# Reviewing a minibinder against a MarR family regulator

A glycine sat at the center of this site, partway along a helix, offering bare backbone where other residues would present a side chain. It belonged to the target, a MarR family DNA-binding transcriptional regulator from Actinomycetes, and the binder was a 94-residue miniprotein. Every structure and binding outcome here was computed, and none was measured.

Target sequence: MMGPRATAAHLEAQALAMREHNAYVVLLQDAIARSAGLNGVDLQVVGVLMASGARTPGDLAAEVGVSAGGAITALVDRLERAGYVTRRRDDADRRRVLVEAVPERVLAEVGPVYGRLAARWGAYLETLSDDQVELLTTALATATAINRDEVARLRASR

Starting binder: MISKKQKKKIKSFVEKATSLLKKAMKEKDYDLAGEVVKEVFKTVVKNRFDAKELAKEFRKKLKEDDDISPSVYIVIKFIIYILEFFFNNGGNNN

That glycine, G115, lay in a largely helical stretch of the target from P103 to E126, faced mainly by binder helices 2 and 4. Each variant was made from the working design, the best so far, and compared with it. Mutated positions always belong to the binder.

## G to L at position 34

G34, in helix 2, only grazed the target's P112 and R116. The verdict on leucine was far worse predicted binding, and the mutation was dropped. The complex could not be modelled with confidence. Glycine probably let the helices approach closely, leaving no room for leucine.

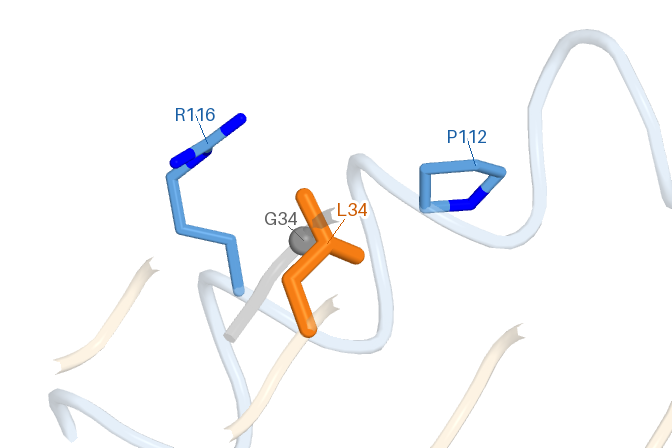
G to L at position 34 near P112 and R116, with the old side chain gray, the new one orange and target residues blue. These views use one predicted model apiece and draw its polar contacts as dashes; the discussion ignores those that don't recur across predictions.

## I to M at position 82

I82, in helix 4, rested against the target's L107. Methionine made the binder stickier in the prediction and entered the working design. M82 kept the same partner, while the binder's F87 gained contact with the target's E104. A flexible, unbranched side chain may have settled more easily around L107.

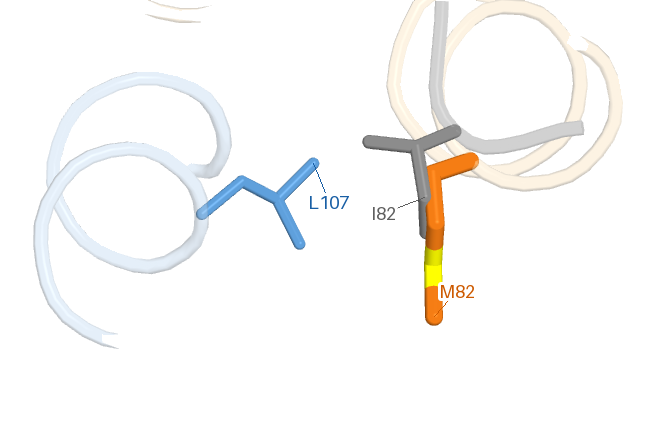
I to M at position 82, beside the target's L107.

## F to Q at position 87

F87, in helix 4, lay against the target's P103, E104 and L107. The glutamine variant was predicted to bind about as well and was not kept. Q87 had no consistent partner on the target, suggesting that the ring had brought little net benefit despite its contacts.

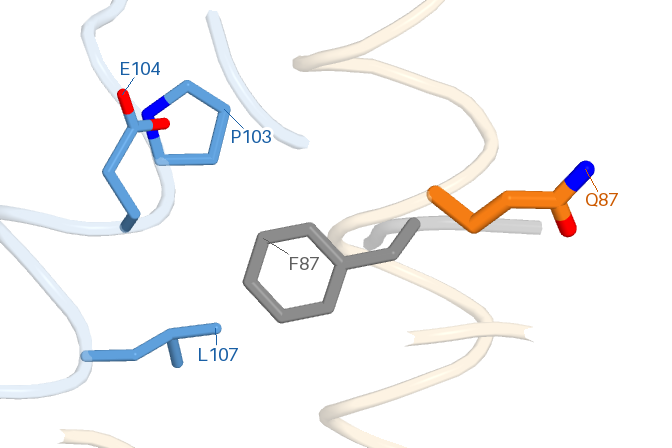
F to Q at position 87, with the target's P103, E104 and L107.

## S to I at position 71

S71, in helix 4, sat against the target's G122 and hydrogen-bonded to E126. With isoleucine, predicted binding was far worse, so serine stayed. No reliable bound arrangement emerged. Isoleucine could not supply a side-chain hydrogen bond, and its branched bulk probably crowded G122.

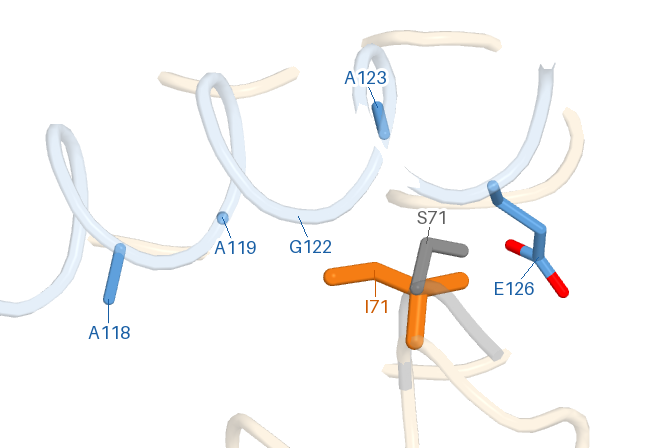
S to I at position 71, with the target's A118, A119, G122, A123 and E126.

## M to L at position 25 and I to M at position 74

M25, in helix 1, touched the target's A119, and I74, in helix 4, covered A118, G122 and L125. Together the mutations left the binder no more or less sticky in the model, and neither was retained.

Both new residues kept the old partners. The binder's D31 gained a salt bridge to the target's R116, and S71 reached A123, while the binder's V37 and F86 lost touch with G115 and L107, respectively. These hydrophobic exchanges seemed tolerated, at least as a pair.

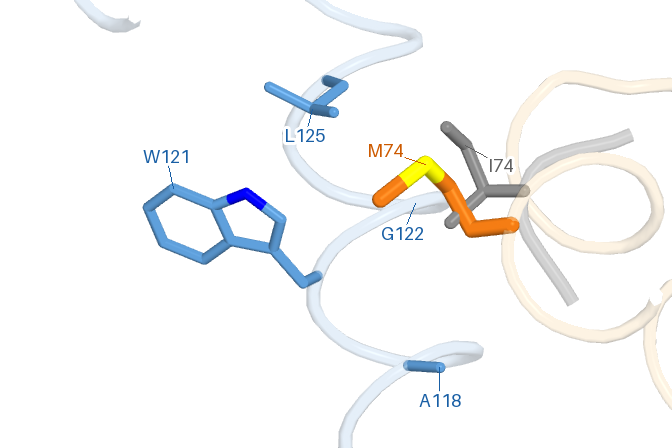
I to M at position 74, with the target's A118, W121, G122 and L125.

## S to H at position 71

The working design still had S71 against the target's G122, hydrogen-bonded to E126. The histidine variant was predicted to bind far worse and was discarded. As with isoleucine, the binder could not be placed confidently. Histidine can donate a hydrogen bond, so size or geometry probably mattered more than polarity alone.

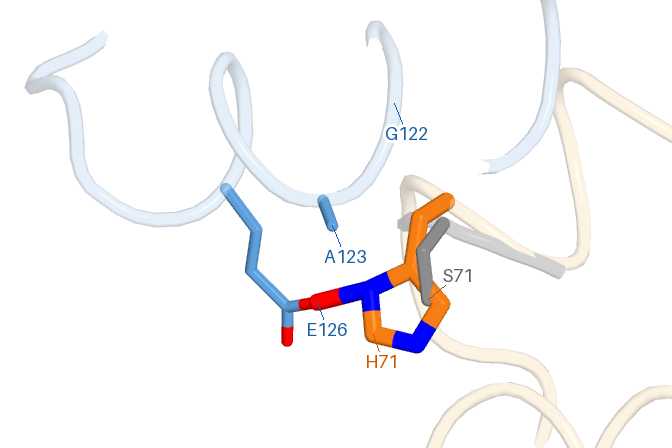
S to H at position 71, with the target's G122, A123 and E126.

## F to L at position 87

F87 still touched the target's P103, E104 and L107. This time the result was better predicted binding, and leucine joined M82 in the working design.

L87 met P103 and L107 but not E104, and the binder's F41 lost contact with the target's G111. The contacts alone did not explain the gain. Leucine may have fitted this nonpolar patch more comfortably than phenylalanine while providing packing that glutamine lacked.

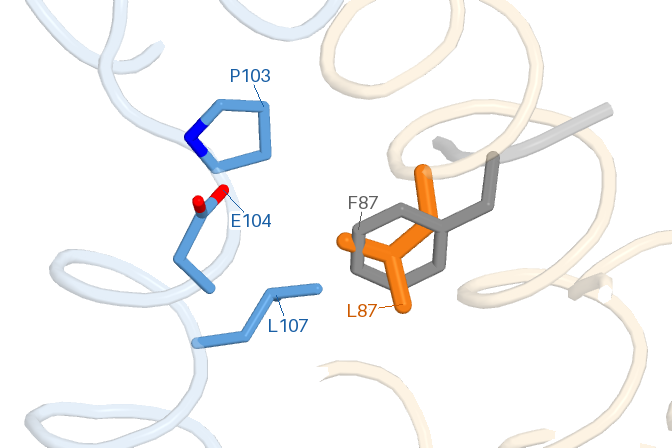
F to L at position 87, with the target's P103, E104 and L107.

## N to Q at position 94

N94, in the loop ending the binder, made no lasting contact with the target. Glutamine left the computed stickiness about the same and was not adopted. Q94 found no regular partner either, as might be expected of a similar amide on a loose tail.

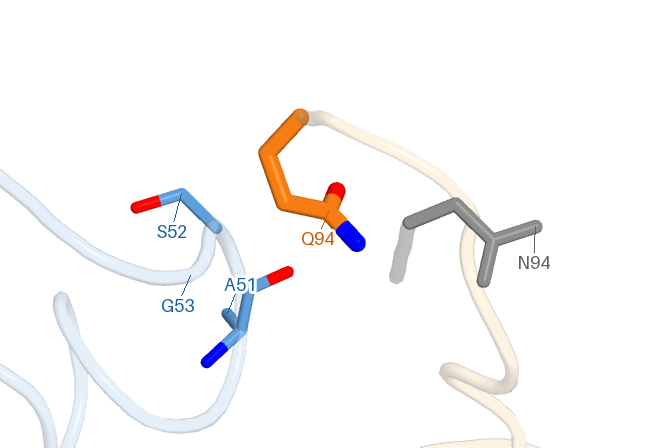
N to Q at position 94, with the old binder laid onto the new pose near the target's A51, S52 and G53.

## P to W at position 70

P70, early in helix 4, leaned on the target's E126. The tryptophan variant bound worse in the prediction, so proline remained. W70 touched the same glutamate and found no additional partner. Proline often suits the start of a helix, and the large ring may have sacrificed that advantage for nothing.

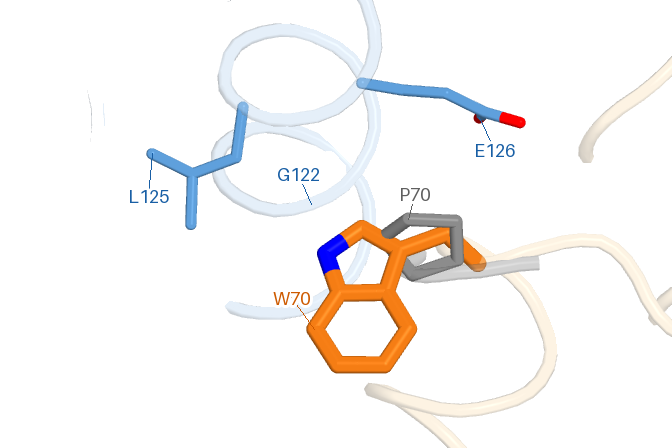
P to W at position 70, with the target's G122, L125 and E126.

## V to K at position 45

V45, in helix 2, contacted the target's E104. For lysine, the upshot was roughly unchanged predicted binding, and valine was kept. K45 lay against E104 without forming a salt bridge and came close to the target's positive R105, so attraction and repulsion may have offset each other. The binder's F41 regained G111.

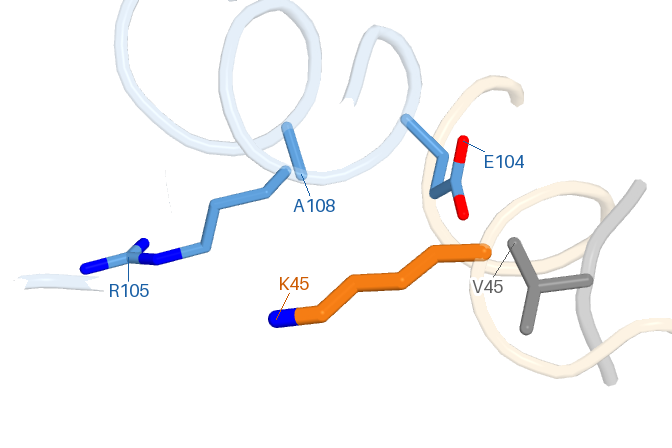
V to K at position 45, with the target's E104, R105 and A108.

## V to Q at position 37

V37, in helix 2, lay over the target's G111 and G115. Glutamine made the modelled binder less sticky and was rejected.

Q37 touched G115 and hydrogen-bonded to its backbone but no longer met G111, which the binder's F41 picked up. The new bond probably did not repay the cost of stripping water from an amide. A compact nonpolar residue seemed better suited to this glycine-rich face.

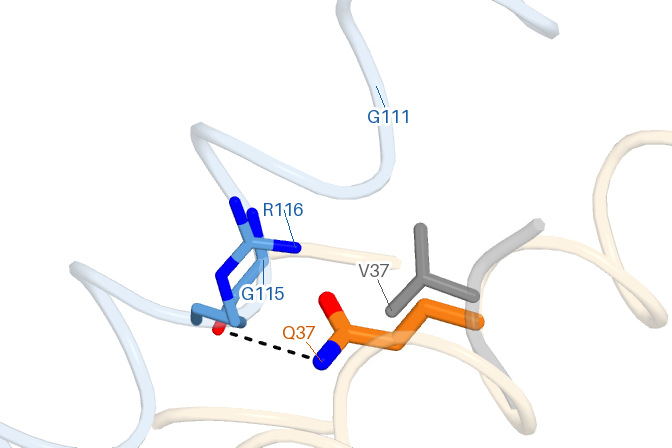
V to Q at position 37, with the target's G111, G115 and R116.

## V to L at position 45

V45 was still next to the target's E104. The leucine variant was expected to bind about as well and was not carried forward. L45 kept that contact, and the binder's F41 again reached the target's G111. With valine, lysine and leucine performing alike, this looked like a permissive edge position.

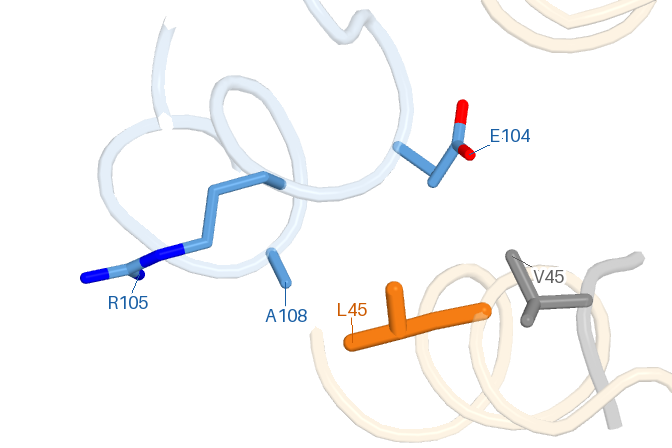
V to L at position 45, with the target's E104, R105 and A108.

## D to P at position 31

D31, in helix 2, had formed a salt bridge with the target's R116 in the starting model but only brushed it in the working design. With proline, predicted binding came out worse, and aspartate stayed.

P31 was similarly marginal against R116, so the contacts explained little. Losing a negative charge near the arginine, or constraining the helix backbone, could have been responsible.

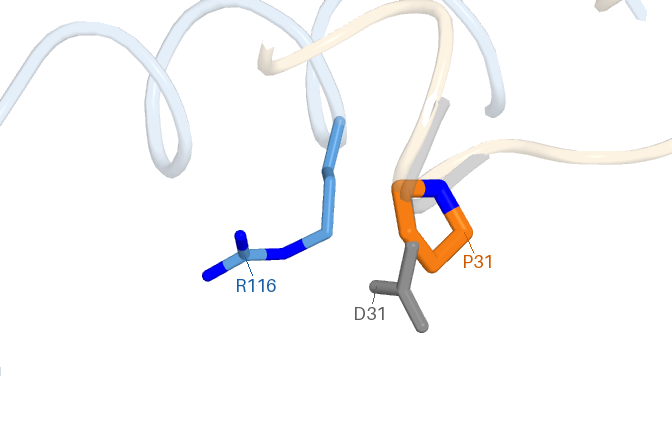
D to P at position 31, near the target's R116.

## K to M at position 38 and S to K at position 71

K38, in helix 2, rested on the target's P112, while S71 touched G122 and hydrogen-bonded to E126. The pair made the binder far less sticky in the prediction, and both were dropped.

M38 kept P112. K71 contacted G122, A123 and E126, forming both a salt bridge and a backbone hydrogen bond with E126, so the contacts looked favorable and did not account for the loss. The earlier variants at position 71 cast suspicion on lysine's size, but M38 was never tested alone and may have contributed.

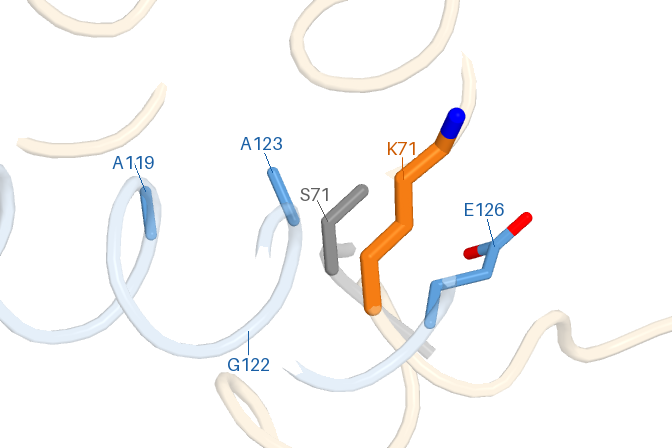
S to K at position 71, with the target's A119, G122, A123 and E126.

## I to K at position 74 and L to F at position 87

I74 covered the target's A118, G122 and L125, and L87 touched P103 and L107. This variant was predicted to bind far worse and was set aside.

The modelling produced no dependable complex. Returning to phenylalanine undid an earlier gain, but F87 had been compatible with a bound structure before. Placing a charge on the nonpolar patch opposite position 74 was therefore the likelier main cause, although it was not isolated.

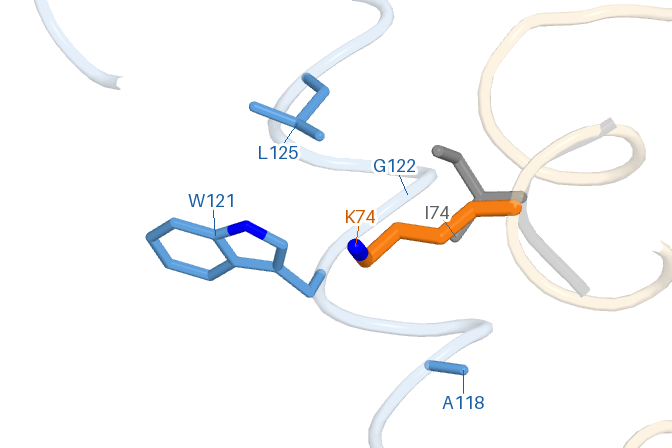
I to K at position 74, with the target's A118, W121, G122 and L125.

## F to L at position 85 and F to Y at position 86

Both residues sat in helix 4, where F85 had no persistent target contact and F86 touched the target's M50 and L107. Here the outcome was far better predicted binding, and both mutations entered the working design.

L85 took over M50, while Y86 lay against P103, E104 and L107. The binder's M25, F41 and V44 also gained contact with the target's A123, G111 and L107, respectively. The pair may have seated helix 4 better and tightened the wider interface, but neither mutation could be credited separately.

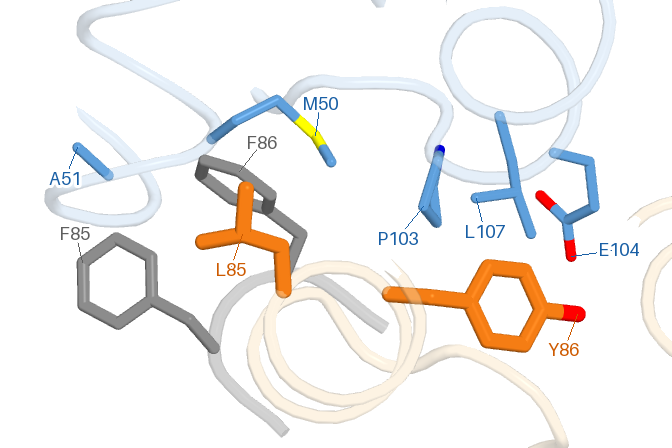
F to L at position 85 and F to Y at position 86, with the target's M50, A51, P103, E104 and L107.

## The resulting design

The best design carried M82, L85, Y86 and L87, all in helix 4. It was predicted to bind far better than the starting binder, and its interface was modelled with confidence.

Final binder: MISKKQKKKIKSFVEKATSLLKKAMKEKDYDLAGEVVKEVFKTVVKNRFDAKELAKEFRKKLKEDDDISPSVYIVIKFIIYMLELYLNNGGNNN

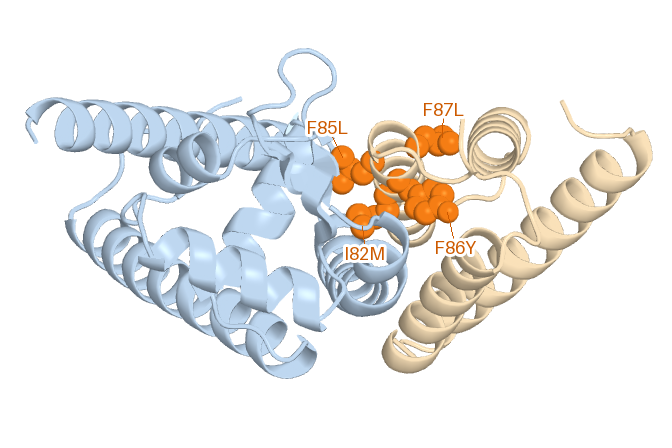
The whole final complex, with the target pale blue, the binder pale orange and side chains that differ from the start as orange spheres.

## What this target wants from a binder

The predictions favored hydrophobic packing around the target's L107, which the binder's F41, V44, V45, M82 and Y86 surrounded, with L85 on nearby M50. Methionine was preferred to isoleucine at position 82, and L85 and Y86 were favored as a pair. Leucine was the best residue tried at position 87, although it had no clear target contact in the final model.

Along the target's glycine- and alanine-rich face, the predictions favored a close fit: glycine at binder position 34, compact nonpolar valine at 37 and a hydrophobic residue at 74. Near the target's E126 they favored proline at 70 and a small, hydrogen-bonding serine at 71, and opposite R116 they favored keeping D31. The binder's Y30, V75 and F78 also lined this face but were never varied, while positions 45 and 94 were indifferent to the mutations tried.

The predictions argued against added bulk at positions 34, 70 and 71, glutamine at 37, proline at 31 and probably a charge at 74. On this surface, a new hydrogen bond or salt bridge was no guarantee of better predicted binding.